The target is an ABM domain-containing protein.

Target sequence: MGVIRLTGHMDVPEDRVATVAAALPEHLRLTRAEPGCLRFDIGRDPACPIRFEVDEAFRDRAAFDAHQTRAAGSDWARITAGCTRVYSITEDG

Starting minibinder sequence: SKDEREFDKALEKVMKELFKKLKDLGNEDALRSVKTMKGMLKGMRKSGFDAKELMSILMRLRKAVLAGDYDTVMAVKEQLLQMAQ

Co-folded model of the target and the binder:
């Protein structure tokens, strides 16, 4: 059972935060509708409003790869291009 | 634009070459990774990422696969993840 987890954060320049935050609900909706998406949570720390904390889980490598492909062609990718990302990816068992 | 058209053509040509090589070698993990990267590169091109930058990444990937340098193949996958995820 190869659940793929991605955790970490994305930091958004202050002048882009409002635009990124406005795009987030649709990105969540589309990702959560993907086959094999087990969890897709992006939250913000009120004390650090430029930081979007990411916690994702996908059923298997194929589901994660499909998400990567869809996300790369999405409005989210365009809107968040160039933002600083720090992610860790692990695969369960 | 001319850069975008050149990238679109190169993407298809290079990926056909890489898929054949990886299938011939039986390297299923690398083949799966390169297939995912083709989808990511194509999506990023449509999302407005710089075609010259995408071309550079594509050529780095090609060089790595042809050299059997799978550490670099995985580093390219990580680079794409950092750019568009």
């Amino acid at each position: 059972m190869g659940v793929i987890r991605l955790t970490g954060h994305m930091d958004v320049p202050e002048d882009r935060v409002a635009t990124v935050a406005a795009a987030l609900p649709e990105h969540l909706r589309l990702t959560r509708a993907e086959p094999g998406c087990l969890r897709f949570d992006i939250g913000r720390d009120p004390a650090c409003p430029i930081r979007f904390e990411v916690d994702e889980a996908f059923r298997d490598r194929a589901a994660f790869d499909a998400h990567q492909t869809r996300a790369a062609g999405s409005d989210w990718a365009r809107i968040t291009a160039g933002c600083t990302r720090v992610y860790s990816i692990t695969e369960d068992g | 634009s001319k850069d975008e058209r050149e990238f679109d053509k190169a993407l298809e040509k290079v990926m056909k070459e890489l898929f054949k090589k990886l299938k011939d070698l039986g390297n299923e993990d690398a083949l799966r990774s390169v297939k995912t990267m083709k989808g990511m590169l194509k999506g990023m091109r449509k999302s407005g990422f710089d075609a010259k930058e995408l071309m550079s990444i594509l050529m780095r990937l090609r060089k790595a696969v042809l050299a059997g340098d799978y550490d670099t193949v995985m580093a390219v996958k990580e680079q794409l993840l950092q750019m568009a995820q």

The structures and outcomes described here are all model-based predictions, and none has been tested by experiment.

What does Q85→I do at the binder's last residue?

Prediction: The design ranks about the same as the start, which remains the template, the best design so far and the base for the next edit. Glutamine hydrogen-bonds to target H67 and lies against Q68 and Y87. Isoleucine has no polar side-chain group and keeps only the Y87 contact. Burying a nonpolar side chain may make up for what is lost.

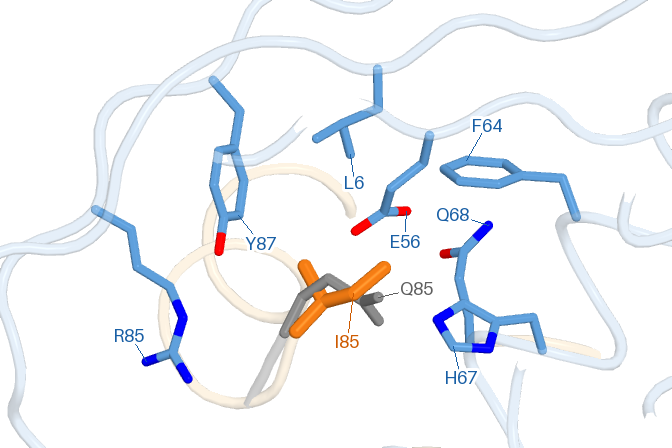
Q85→I near target H67, Q68 and Y87, with the old side chain in gray, the new one in orange and target residues in blue. Here and below, any dashes link polar atoms that lie close in one sampled model; the text follows the consensus of the predictions, so the two can differ.

What happens when Q82→D puts a negative charge in the binder's helix 4?

Prediction: The edit is predicted to diminish binding and is set aside. Glutamine rests against target R85 and makes a backbone hydrogen bond with it. An acid might seem a natural partner for that arginine, but the shorter aspartate cannot be placed reliably in the model, so the structural cause is uncertain.

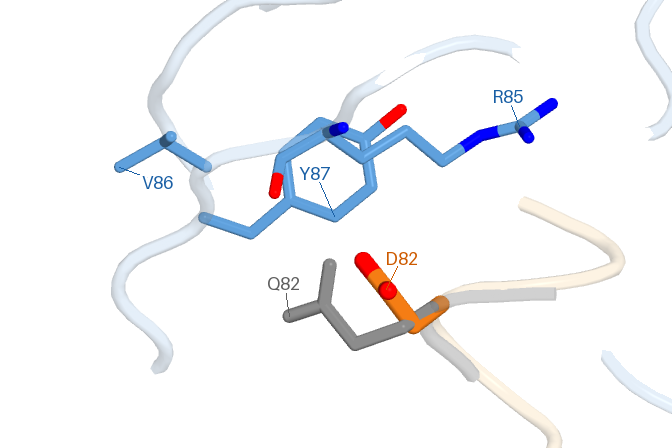
Q82→D beside target R85, V86 and Y87.

How does E78→F, an aromatic ring in place of an acid in helix 4, fare?

Prediction: It is predicted to stabilize the complex greatly, and this design becomes the template. Glutamate has no consistent partner on the target, whereas phenylalanine meets target I89. Nearby, binder L81 gains contacts with target L6 and F64. A larger hydrophobic patch probably outweighs the losses elsewhere: the hydrogen bonds from binder T36 to target D65 and from binder S47 to the target G73 backbone, and the packing of binder Q82 against target R85.

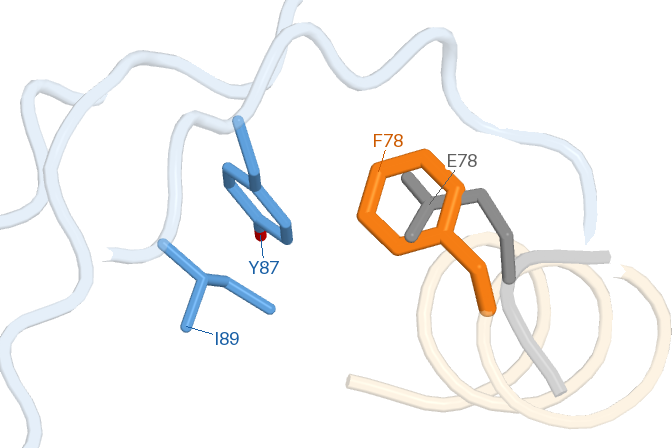
E78→F with target Y87 and I89.

And what of a ring farther along the same helix, with M83→Y?

Prediction: This design ranks far worse, so methionine stays. Methionine only grazes target R85, and tyrosine does no more than brush target A77 and R85. Meanwhile, binder K77 loses its salt bridge to target D65, and binder F78 and L81 part from target I89 and L6, respectively. Binder S47 and Q85 pick up contacts, but the bulky ring seems to disturb the fit while contributing little itself.

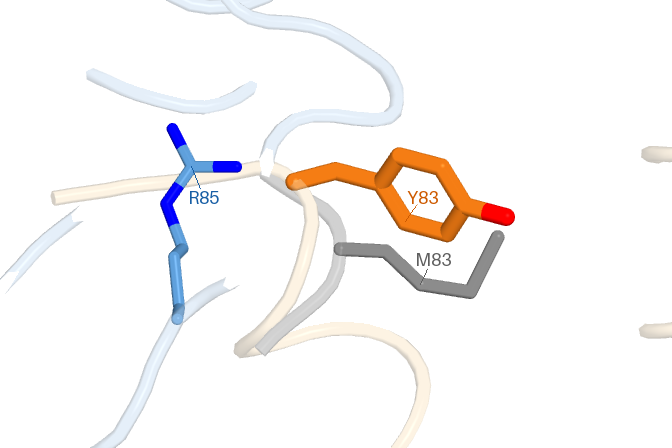
M83→Y next to target R85.

What follows if Q85→M ends the binder with a flexible, nonpolar side chain?

Prediction: Predicted binding is essentially unchanged, and the template keeps glutamine. In this template, glutamine hydrogen-bonds to target H67, to the Q68 backbone and, through its own backbone, to W76. Methionine instead nestles against target F64, H67 and Q68, with a backbone hydrogen bond to Y87. As with isoleucine, nonpolar contact appears to be a roughly even trade for polar bonding.

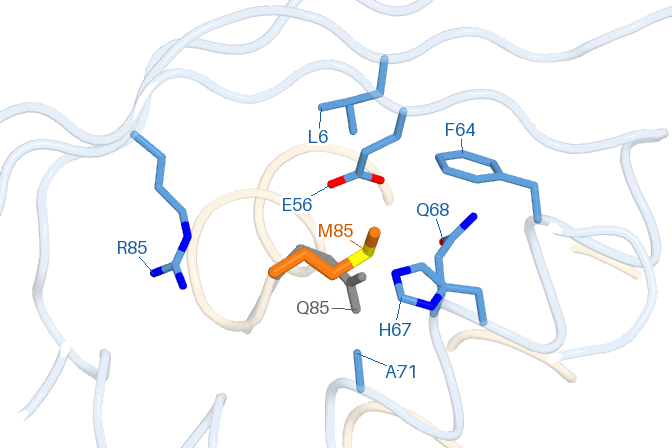
Q85→M among target F64, H67 and Q68.

Does it matter where a side chain branches, as in L81→I in helix 4?

Prediction: The design is predicted to bind more tightly, and I81 joins F78 in the template. Leucine touches target L6, F64, Q68, Y87 and I89, while isoleucine keeps only F64, Q68 and I89. However, binder T36 regains its hydrogen bond to target D65, and binder Q85 gains one to target Q68. Isoleucine may preserve the essential hydrophobic contact while letting the rest of the binder settle more comfortably.

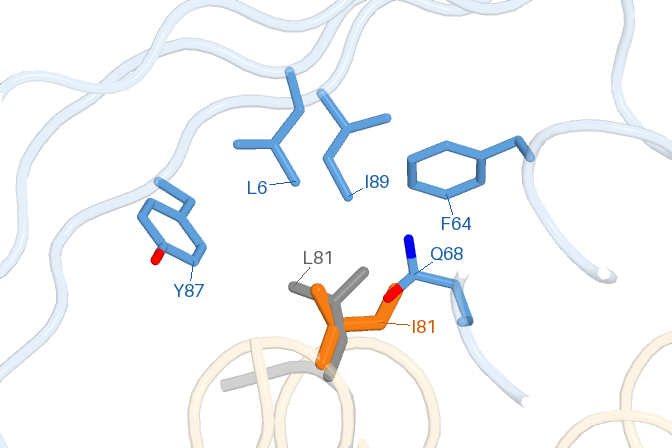
L81→I facing target L6, F64, Q68, Y87 and I89.

What comes of adding a hydroxyl to the binder's ring with F78→Y?

Prediction: The edit is predicted to destabilize the complex, and phenylalanine is retained. Phenylalanine lies against target Y87 and I89. Tyrosine keeps I89 but exchanges the Y87 packing for a hydrogen bond to that residue's backbone, while binder Q82 loses its own bond to the same backbone. The new bond may therefore just displace an existing one, at the expense of nonpolar contact.

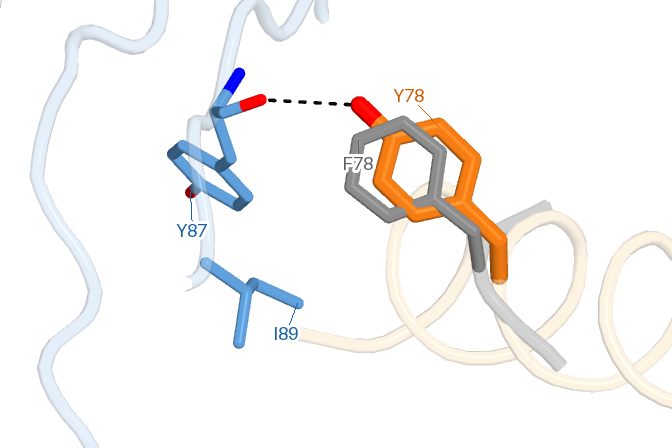
F78→Y alongside target Y87 and I89.

How does the complex respond to A84→L, a larger side chain near the end of helix 4?

Prediction: The design ranks worse and is not carried forward. Both alanine and leucine touch target A72, but with leucine present, binder M40 and M44 no longer pack against it, and binder T36 loses its hydrogen bond to target D65. Despite new contacts for binder S47 and Q82, leucine probably crowds a spot that helices 2 and 4 share.

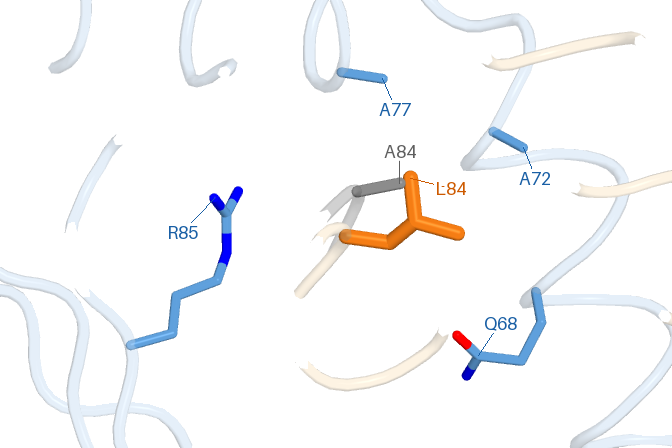
A84→L near target Q68, A72, A77 and R85.

What if Q82→N keeps the binder's amide but shortens it by one carbon?

Prediction: This design is predicted to bind more weakly, leaving the template as it is. Glutamine here makes a backbone hydrogen bond with target R85 and also bonds to the backbone of target Y87. Asparagine manages only the first. Insufficient reach is a plausible reason, and it would also fit the result for the similarly short aspartate.

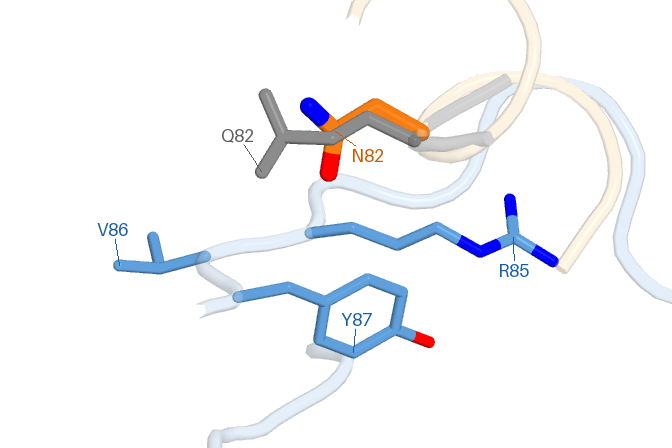
Q82→N with target R85, V86 and Y87.

Where does Q85→Y, a large aromatic residue at the binder's tip, place the design?

Prediction: It ranks far worse, and the edit is dropped. Glutamine hydrogen-bonds to target H67 and Q68 and, by its backbone, to Y87. Tyrosine spreads across target L6, E56, F64, H67, Q68 and Y87, with side-chain hydrogen bonds to E56 and H67, so its own contacts do not explain the result. Making room for it may strain the rest of the interface, since binder M44 loses its packing against target A72 and binder Q82 its bond to the target Y87 backbone.

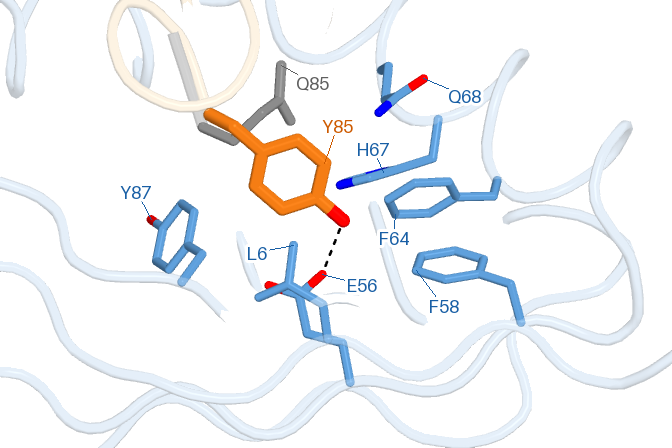
Q85→Y amid target L6, E56, F64, H67, Q68 and Y87.

Turning to the binder's helix 2, what does the polar swap T36→N bring?

Prediction: It is predicted to diminish binding, so threonine remains. Threonine sits against target D65 and hydrogen-bonds to its side chain. Asparagine still touches D65, but bonds to its backbone and to target T69. A hydroxyl paired with a charged carboxylate may be worth more than these neutral pairings, though the contacts do not settle the matter.

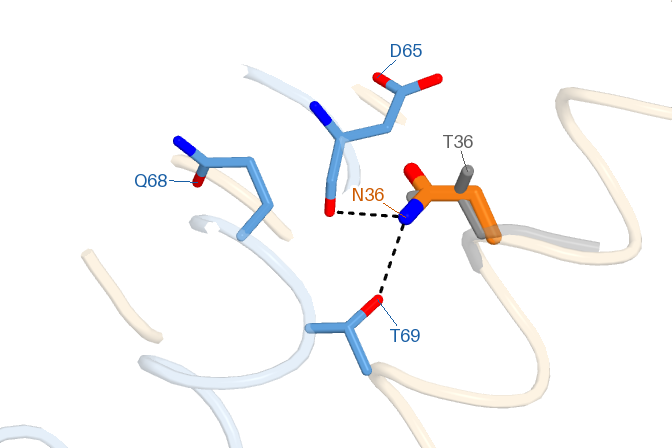
T36→N opposite target D65, Q68 and T69.

What is the effect of M44→Q, a polar side chain of similar length in helix 2?

Prediction: The edit is predicted to destabilize the complex severely and is not kept. Both residues make a backbone-to-backbone hydrogen bond with target A72, but only methionine also packs against it. Alanine's methyl group offers an amide nothing to bond with, which suggests that nonpolar cover matters here.

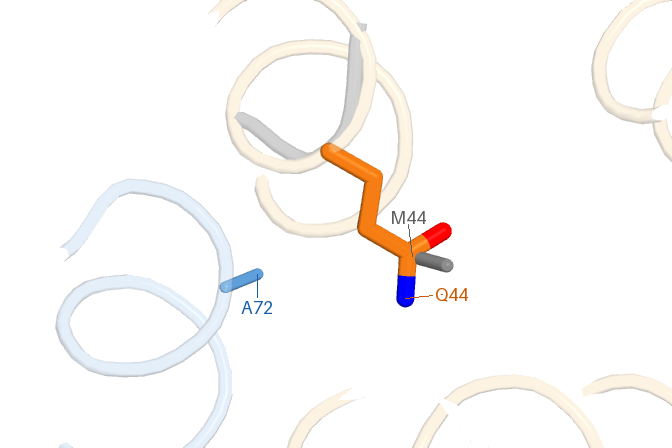
M44→Q beside target A72.

One helical turn on, how does S47→V compare with the template?

Prediction: It is predicted to boost binding, and V47 enters the template. Serine hydrogen-bonds to the backbone of target A72. Valine gives that up and leans against target G73 and R78. Glycine leaves room for close approach, and arginine has a nonpolar stem, so this surface may reward a compact hydrophobic group more than a hydroxyl that water could satisfy equally well.

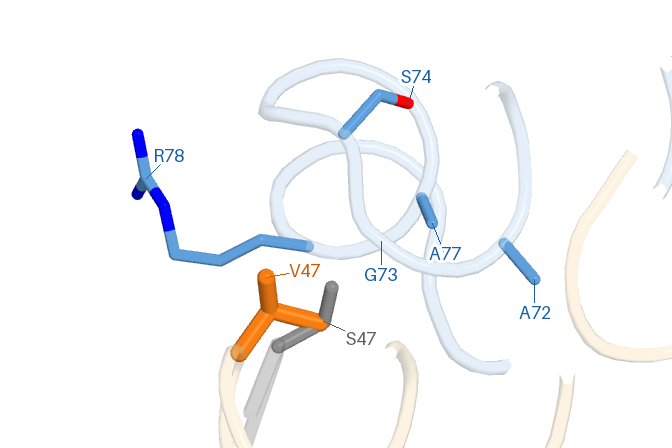
S47→V near target A72, G73 and R78.

What does a shorter amide do at the binder's last position, with Q85→N?

Prediction: The design ranks better and becomes the template. In the preceding template, glutamine hydrogen-bonds to target E56, H67 and Q68, makes backbone bonds to target R85 and Y87, and rests against Y87. Asparagine preserves all of this and adds packing against Q68. It may hold the same network more snugly, with less flexibility to lose on binding.

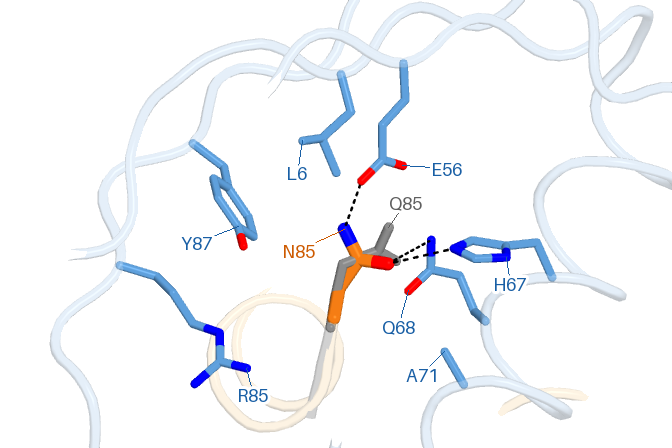
Q85→N among target E56, H67, Q68, R85 and Y87.

What happens when G43→S gives a glycine in helix 2 a small side chain?

Prediction: The design is predicted to bind more weakly, and glycine stays. Glycine only skims target A72 and G73, while serine presses against A72. Binder M44 then loses its backbone hydrogen bond with A72, and binder V47 and Q82 lose packing against target R78 and R85, respectively. Even a small side chain seems to act as a wedge here.

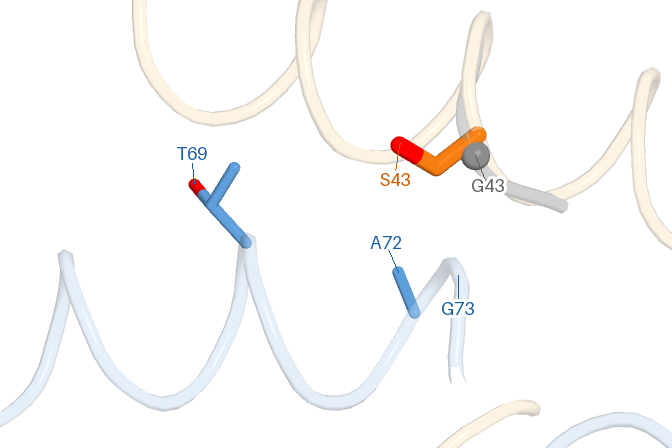
G43→S facing target T69, A72 and G73.

How does M40→H, a polar ring in helix 2, turn out?

Prediction: It is predicted to diminish binding sharply, so the template is unchanged. Methionine spans target Q68 and A72, whereas histidine reaches only A72. Packing is also lost between binder M44, Q82 and N85 and target A72, R85 and Q68, respectively. The rigid ring probably cannot follow the surface as methionine does, with consequences for both helices.

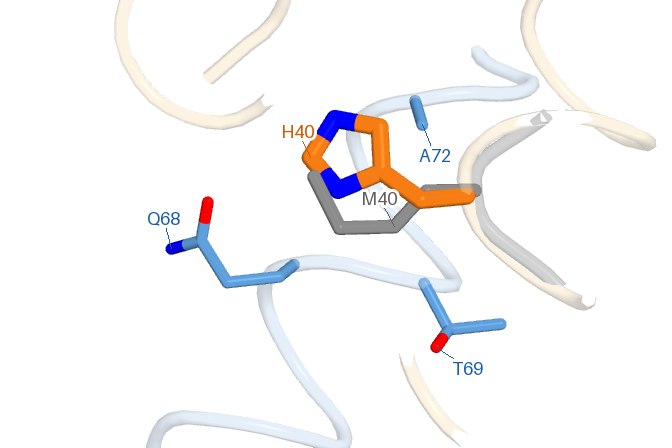
M40→H with target Q68, T69 and A72.

The best design overall is E78→F/L81→I/S47→V/Q85→N, which ranks far better than the start and has a confidently predicted interface.

Final sequence: SKDEREFDKALEKVMKELFKKLKDLGNEDALRSVKTMKGMLKGMRKVGFDAKELMSILMRLRKAVLAGDYDTVMAVKFQLIQMAN

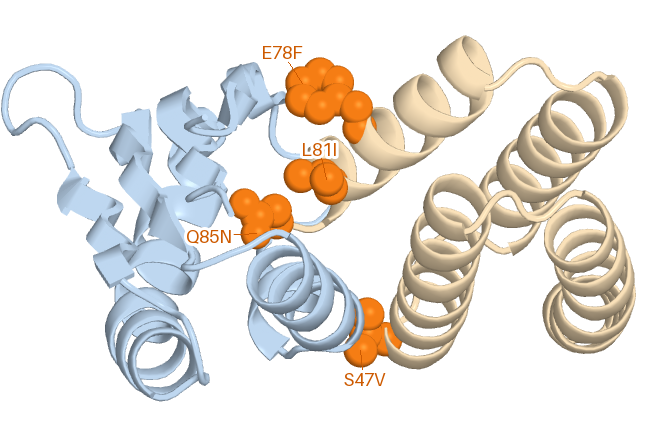
The whole final complex, with the target in pale blue, the binder in pale orange and the side chains that differ from the start as orange spheres.

What, then, does this target want from a binder? The predictions favor nonpolar cover in two areas. In binder helix 4, F78 and I81 together cover target F64, Q68, Y87 and I89. In helix 2, the flexible M40 and M44 gather around target A72, and the compact V47 meets target G73 and R78. Binder F49 against target A77 and A81, and the salt bridge from binder K77 to target D65, also appear in the final model, though no edit tests them directly.

Around these areas, the predictions favor polar side chains of particular lengths: threonine at binder position 36 beside target D65, glutamine at 82 to reach the target Y87 backbone, and asparagine at 85 to bond with target E56, H67 and Q68. They disfavor added bulk at binder G43 and A84, tyrosine at 78, 83 or 85, shorter side chains at 82, and polar replacements for M40 or M44. Across these designs, extra contacts at the edited residue are a poor guide unless the changes across the rest of the interface are weighed too.